# Mutations in a minibinder designed against a DUF2442 protein

The target is a bacterial DUF2442 domain-containing protein.

Target sequence: MSISANKPLAKNVKFDTDMMWLELVDGRKLGVPLAYFPRLLNAQLEQCQHYEISGGGSGLHWDELDEDISVEYLLMGIGDRARSYSSSENLAA

Starting binder sequence: PSKVRIEVEAGGRTIIISAELKEDEDGEYIEVRLENNPGMPVTVFDNPDMSFEEFEKYFNFSYPYIPVPREILKTIYDKLMALRKQ

Backbone model:
């Protein structure tokens, strides 16, 4: 058994009004704004709570909402991280 | 609740780190937020007795693409621990 690779694996998810809170198997707790996930933001709480943990914790799936989220992707940052790390944010006029 | 806010210049960017000592029914915890990176997750450090090495590890693990100098992490840690004792 190897635990030297700290893959971000989810074991539980809880929901607030505007946030979802992931508990990872290594004890970390991550708060993610629902504003970045419109299908979850606009869903009823009961639907959000009907998630499935996939890939041994690497993913979350909502069959009712047709939504899939990579836990590792959340650590990279939504939107800004994916775009701004390509070094395109400082346009010379 | 007590809060530490530090601006860091790194990689040609300003990084604003906010760390707040909070309490809930399970005890004290530290909430970390990157104020000018709103797509980054808010991170909770729920072992208030953690060493600086543990804090540094969890910070870098939670924000692997954010270049924060070790000295700045130590400053944040020391300020939080001082606030805890008050």
């Amino acid at each position: 058994m190897s635990i030297s690779a700290n893959k971000p694996l989810a074991k539980n998810v809880k929901f607030d009004t505007d946030m979802m809170w992931l508990e990872l198997v290594d004890g970390r707790k991550l708060g993610v704004p629902l504003a970045y996930f419109p299908r979850l933001l606009n869903a009823q709480l009961e639907q959000c709570q009907h998630y499935e943990i996939s890939g041994g914790g690497s993913g979350l799936h909502w069959d009712e909402l047709d939504e899939d989220i990579s836990v590792e992707y959340l650590l990279m940052g939504i939107g800004d991280r994916a775009r701004s790390y390509s070094s395109s944010e400082n346009l010379a006029a | 609740p007590s809060k530490v806010r530090i601006e860091v210049e790194a990689g040609g960017r300003t990084i604003i780190i906010s760390a707040e000592l909070k309490e809930d029914e399970d005890g004290e915890y530290i909430e970390v937020r990157l104020e000018n990176n709103p797509g980054m997750p808010v991170t909770v450090f729920d072992n208030p007795d953690m060493s600086f090495e543990e804090f540094e590890k969890y910070f870098n693990f939670s924000y692997p693409y954010i270049p924060v100098p070790r000295e700045i992490l130590k400053t944040i840690y020391d300020k939080l621990m001082a606030l805890r004792k008050q």

Nothing here was measured: all structures and effects on binding are computational predictions.

1. Thr43Val alters the fourth strand of the starting binder, which has no reliably modelled placement on the target. This variant is predicted to be a stronger binder and becomes the parent sequence. The binder now adopts a defined pose, with Val43 lightly touching target Lys29 and Leu30. Exchanging a hydroxyl for a methyl group keeps a branched shape suited to strands and probably provides a better neighbour for the nonpolar leucine.

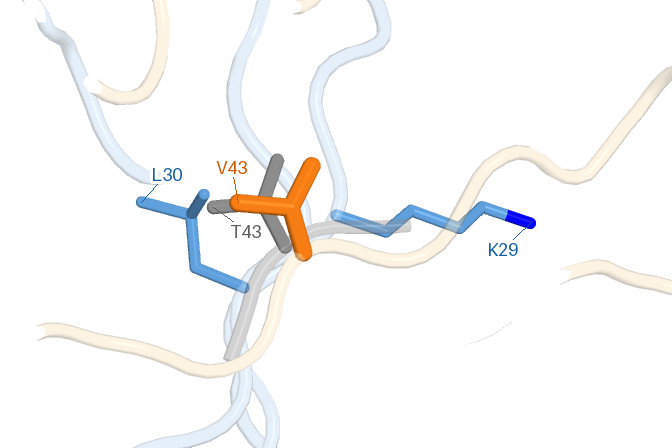
Thr43Val beside target Lys29 and Leu30, with the old side chain gray, the new one orange and target residues blue. Throughout, dashed lines are the polar contacts of just the one model drawn; only those that persist from model to model count as bonds in the text.

2. Val44Ile lengthens a fourth-strand residue that rests against target Trp21 and Lys29 and forms a backbone hydrogen bond with the latter. The change does not appreciably alter predicted affinity, and the parent sequence stays. Isoleucine keeps the same contacts, suggesting that the extra carbon fits but adds little here.

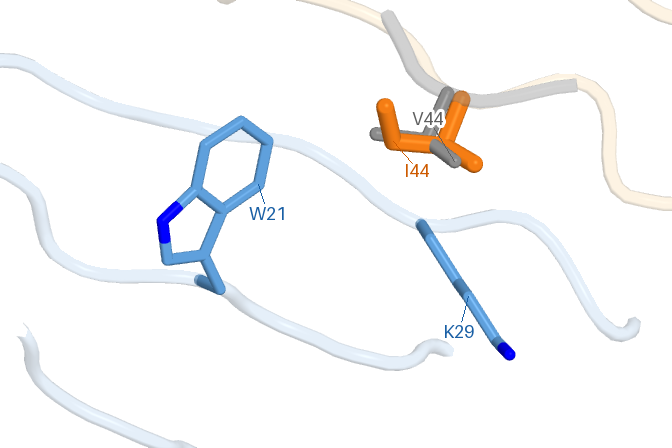
Val44Ile with target Trp21 and Lys29.

3. Asp46Glu + Ser62Gly changes a binder loop residue that forms a salt bridge with target Lys29, and a first-helix residue that grazes target Arg28 and Leu75. Introduced into the parent sequence, the pair produces a large loss in predicted binding and is dropped. No dependable pose remains. The longer acid may fit the loop poorly, or glycine may loosen the helix; the two effects cannot be separated.

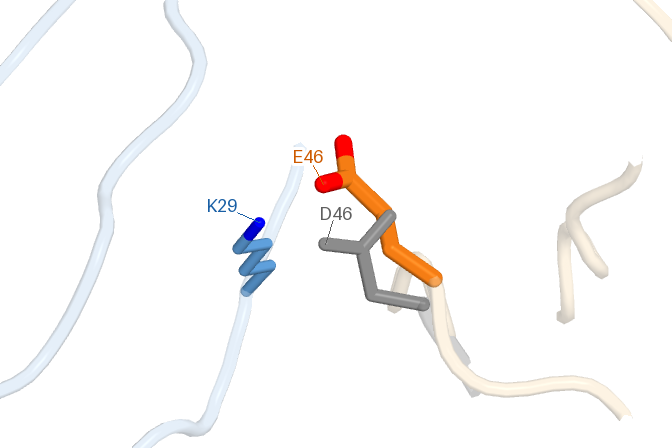
Asp46Glu near target Lys29, with the variant laid onto the parent's pose.

4. Met40Pro replaces a binder loop residue lying against target Met76 and Gly77. For this variant, the predicted strength of binding shrinks sharply, and the parent sequence is kept. The binder no longer has a well-defined position. Proline lacks methionine's flexible nonpolar reach and restricts the backbone, either of which could disturb this loop's fit.

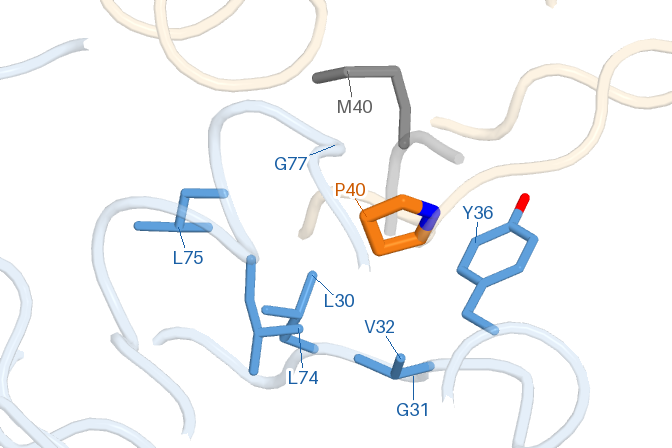
Met40Pro amid target residues including Val32, Tyr36, Leu75 and Gly77.

5. Val42Ser alters a fourth-strand residue that contacts target Met19, Trp21 and Gly31 and pairs with the Gly31 backbone through a hydrogen bond. The variant's engagement with the target likely fades severely, so it is discarded. Its placement becomes uncertain. Small, polar serine probably covers the methionine and tryptophan poorly, and it favors strand geometry less than valine does.

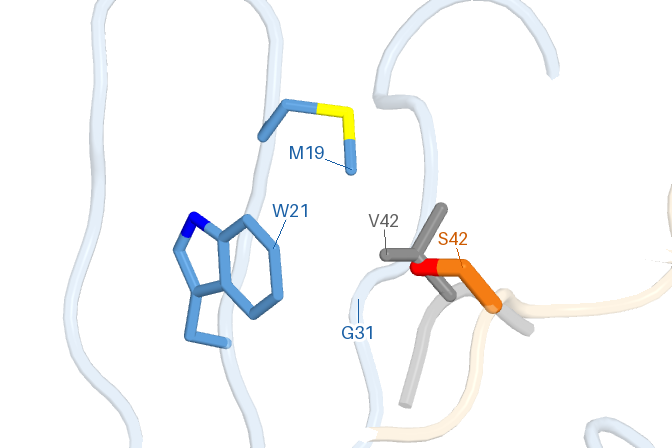
Val42Ser with target Met19, Trp21 and Gly31.

6. Pro38Leu + Ser62Arg changes a binder loop proline that brushes target Pro33 and Tyr36, along with the helix serine near target Arg28 and Leu75. The predicted result is much worse binding, and neither mutation is kept. The model finds no convincing pose. Leucine may relax a loop that proline holds in shape, while arginine brings bulk and a like charge toward target Arg28. Either could be responsible.

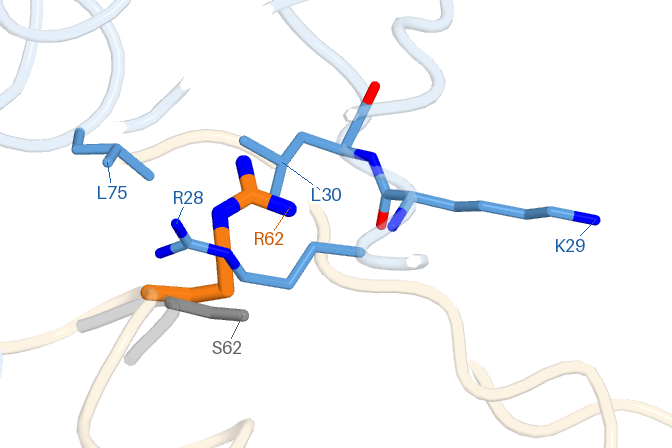
Ser62Arg near target Arg28, Lys29, Leu30 and Leu75, with the variant laid onto the parent's pose.

7. Gly39Met + Phe61Met alters the binder's loop and first helix. Gly39 forms a backbone hydrogen bond with target Ile78; Phe61 lies against target Ile3, Asn6 and Arg28, with its backbone hydrogen-bonded to Arg28. The variant is predicted to bind about as well as the parent sequence, which stays. Met39 trades the Ile78 bond for contact with target Tyr36 and Gly79, while Met61 loses only Ile3. These gains and losses may offset one another, or each may be minor.

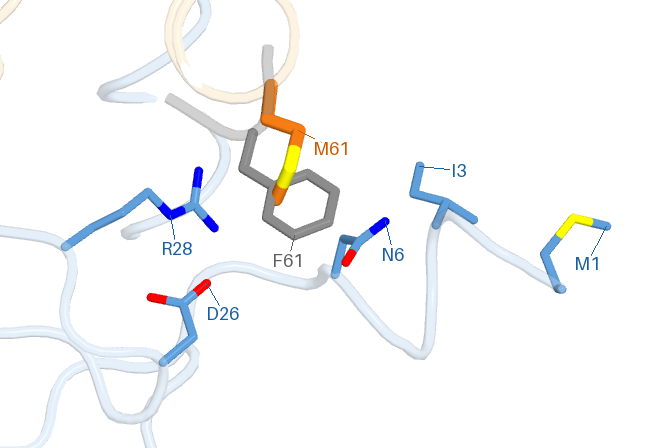
Phe61Met with target residues including Ile3, Asn6 and Arg28.

8. Tyr58His replaces a first-helix residue that leans on target Arg28 and hydrogen-bonds to the backbone of target Lys29. The change leaves predicted affinity essentially unaltered and is not adopted. Histidine keeps the Arg28 contact but loses the hydrogen bond, which suggests that this bond contributes little.

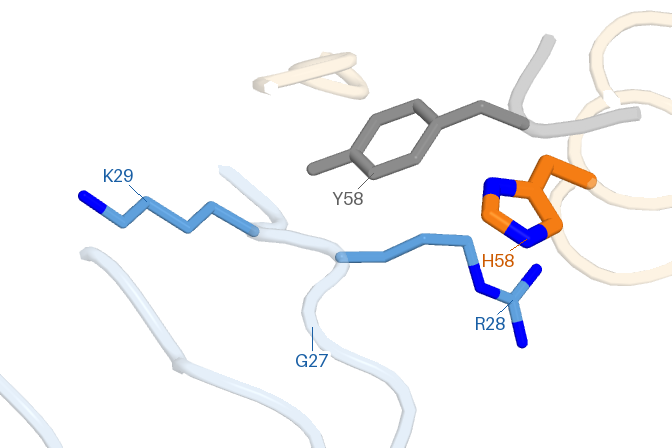
Tyr58His with target Gly27, Arg28 and Lys29.

9. Val44Trp + Tyr65Arg changes the binder strand residue next to target Trp21 and Lys29, and a loop residue resting on target Met76. Together they produce a large loss in predicted binding, and the parent sequence stands. No pose can be assigned with confidence. Tryptophan may be too bulky for a site that accepts valine and isoleucine, and charged arginine may suit the methionine less than an aromatic ring does. Neither is tested alone.

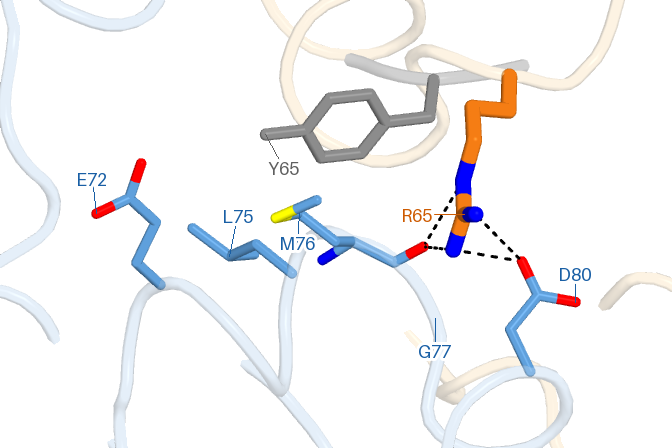
Tyr65Arg near target residues including Glu72, Leu75 and Met76.

10. Pro38Ile + Phe61Val replaces the binder proline near target Pro33 and Tyr36, and the phenylalanine against target Ile3, Asn6 and Arg28. The modelled strength of binding shrinks greatly, and the pair is set aside. The binder's placement is again unresolved. Loss of the proline is shared with variant 6 and is a plausible cause, although valine, which is poorly suited to helices, could also contribute.

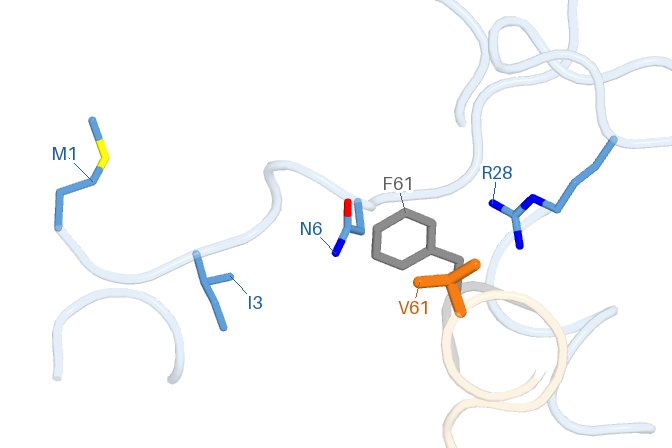
Phe61Val with target Met1, Ile3, Asn6 and Arg28.

11. Tyr58Trp enlarges the binder ring that contacts target Arg28 and hydrogen-bonds to the target Lys29 backbone. Engagement with the target likely remains steady, and the parent sequence is retained. Like histidine, tryptophan keeps the Arg28 contact without the hydrogen bond. Flat rings often lie well against arginine, and ring size seems to matter little here.

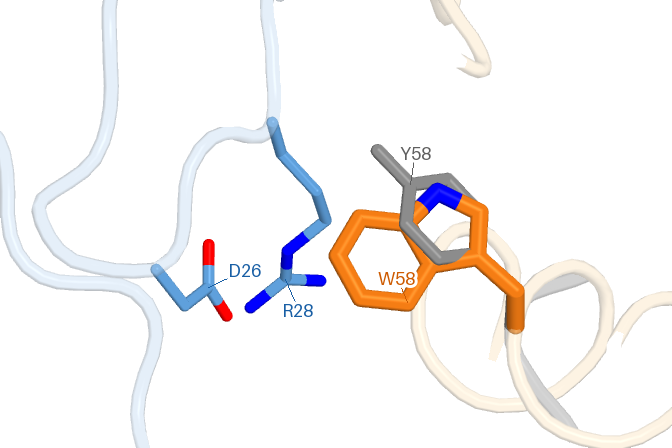
Tyr58Trp with target Asp26 and Arg28, with the parent binder laid onto the new pose.

12. Pro38Trp changes only the binder loop proline at the edge of target Pro33 and Tyr36. The prediction is worse binding, so the mutation is not kept. The variant lacks a trustworthy pose. Because proline's own contacts are slight and all variants lacking it lose ground, its value probably lies in shaping the loop that carries binder Gly39 and Met40.

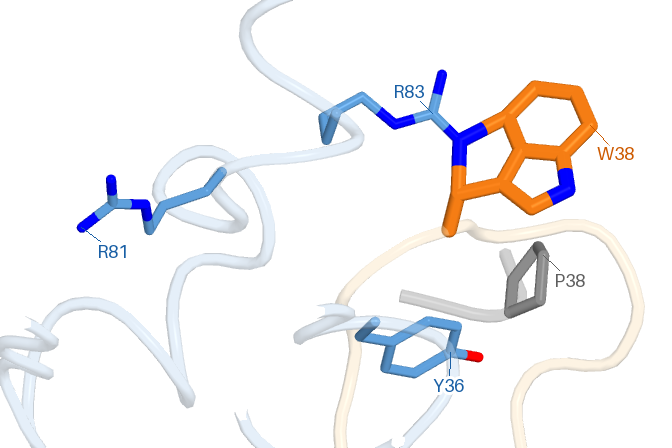
Pro38Trp with target Tyr36, Arg81 and Arg83.

13. Val42Leu enlarges the binder strand residue set against target Met19, Trp21 and Gly31. This variant is predicted to be a much weaker binder than the parent sequence and is dropped. It has no settled position, even though leucine is nonpolar. Taken with the serine result, this suggests that the site needs valine's compact shape, branched close to the backbone, as well as its hydrophobicity.

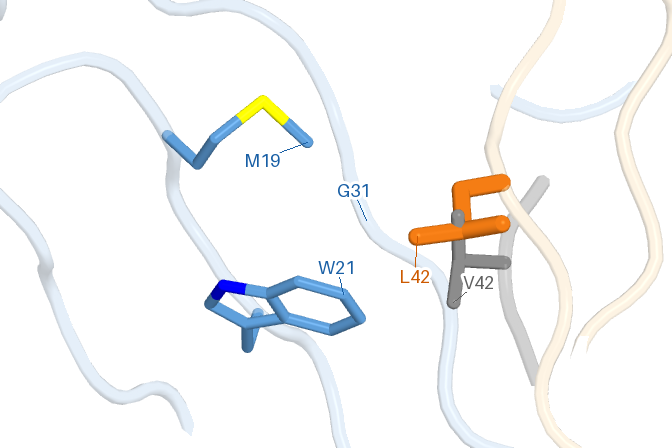
Val42Leu with target Met19, Trp21 and Gly31.

14. Asp46Pro replaces the binder loop residue that touches target Lys29 and forms a salt bridge with it. The change greatly increases predicted affinity, and this variant becomes the parent sequence. Pro46 sits against target Gly27 and Arg28, and the pose shifts. Binder Val43 gains contact with Arg28 and Ser62 gains a hydrogen bond to it, while Val42 stops packing against target Gly31 and Phe61 against Arg28. The salt bridge is therefore dispensable in the model. Proline may fix the loop after the strand in a shape that seats the whole binder better, which flexible acidic residues may not do.

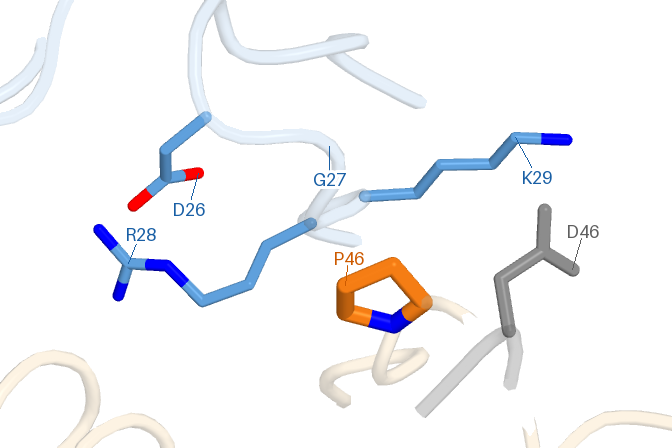
Asp46Pro with target Asp26, Gly27, Arg28 and Lys29.

15. Val44Ile + Phe45Leu changes the binder strand residue against target Trp21 and Lys29, and the adjacent loop residue, which has no persistent target contact. Introduced into the parent sequence, the pair produces a gain in predicted binding, and both mutations are carried forward. Ile44 preserves valine's contacts and backbone hydrogen bond, and Leu45 just reaches target Gly27. These small differences do not clearly explain the gain. Val44Ile was neutral in variant 2, but that preceded the shift in pose, so neither mutation can take sole credit.

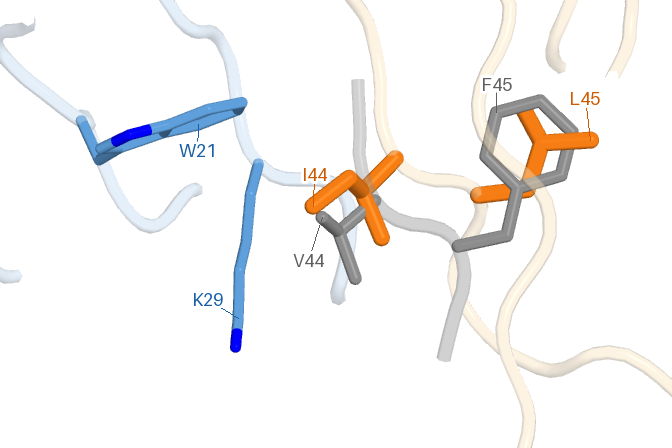
Val44Ile + Phe45Leu with target Trp21 and Lys29.

16. Ala10Val + Arg13Gln alters the binder's first and second strands, at positions with no lasting target contact. The predicted strength of binding persists at about the same level, and the parent sequence stays. Neither new residue engages the target consistently, which probably explains why the added bulk and lost charge have so little net effect.

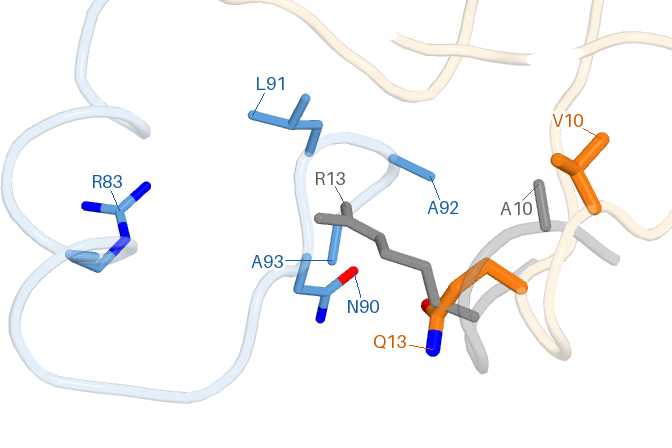
Ala10Val + Arg13Gln with target Arg83, Asn90, Leu91, Ala92 and Ala93.

17. Asn36Asp + Phe61Ala changes a binder loop residue without regular target contact, and the helix phenylalanine, which now rests on target Ala5 and Asn6 while its backbone hydrogen-bonds to target Arg28. Engagement with the target likely holds steady, and the pair is not adopted. Asp36 remains unengaged, and Ala61 loses the side-chain contacts but keeps the hydrogen bond. The ring thus appears to add little, consistent with the tolerance of methionine in variant 7.

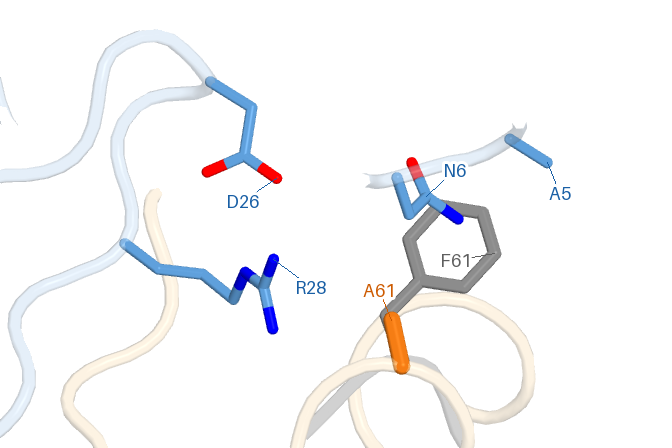
Phe61Ala with target Ala5, Asn6, Asp26 and Arg28.

18. Asn36Asp alone adds a negative charge at that binder loop position, where asparagine makes no sustained target contact. The predicted result is no real change, and the parent sequence is kept. Aspartate also stays clear of the target, so it is unlikely to have masked a cost of Phe61Ala in variant 17.

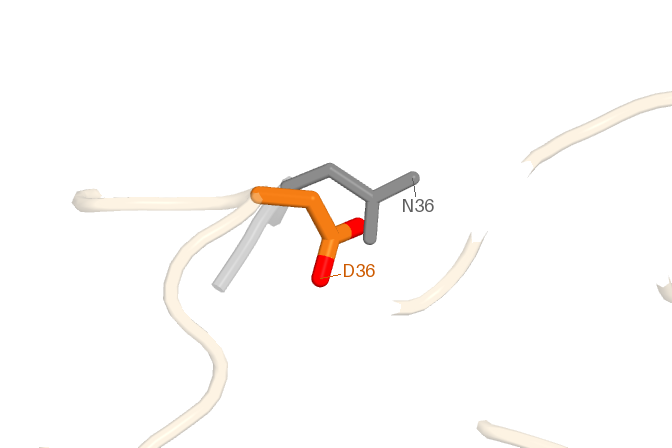
Asn36Asp, with no target residue close enough to be drawn.

The best design overall is variant 15, which carries Thr43Val + Val44Ile + Phe45Leu + Asp46Pro. It is predicted to bind far better than the starting design, through a confidently modelled interface.

Final binder sequence: PSKVRIEVEAGGRTIIISAELKEDEDGEYIEVRLENNPGMPVVILPNPDMSFEEFEKYFNFSYPYIPVPREILKTIYDKLMALRKQ

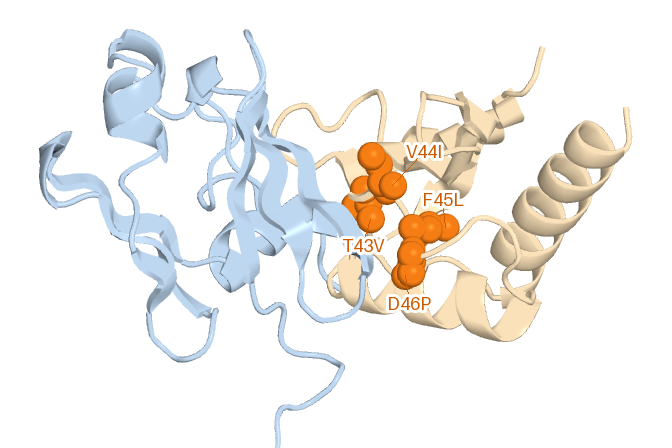
The final complex, with the target pale blue, the binder pale orange and side chains that differ from the start shown as orange spheres.

The predictions favor a binder strand that pairs with the target's exposed strand, through backbone hydrogen bonds from binder positions 42 and 44 to target Gly31 and Lys29. Its side chains do best when compact, branched and nonpolar: Val42 against target Trp21, Val43 against Leu30, and isoleucine or valine at 44 against Trp21 and Lys29. Beyond the strand, proline at 46, against target Gly27 and Arg28, is strongly preferred over a salt bridge to Lys29. Leu45 is supported only in combination with Ile44.

On one flank, the predictions favor keeping the binder loop with Pro38 and Met40, in which Met40 covers target Met76 and Gly77, and Gly39 bonds to the Ile78 backbone. Binder Pro64 and Tyr65 add contacts with target Leu75 and Met76. The binder's first helix meets target Arg28 through a ring at 58, the backbone at 61 and a hydrogen bond from Ser62. Positions 58 and 61 allow some variety, and the changes tried at 10, 13 and 36 matter little.

The predictions argue against serine or leucine at binder position 42, proline at 40, and replacing Pro38 with a larger nonpolar residue. Val44Trp, Asp46Glu, Phe61Val, Ser62Gly, Ser62Arg and Tyr65Arg also warrant caution, although each appears only in an unfavorable pair and its individual effect is unknown.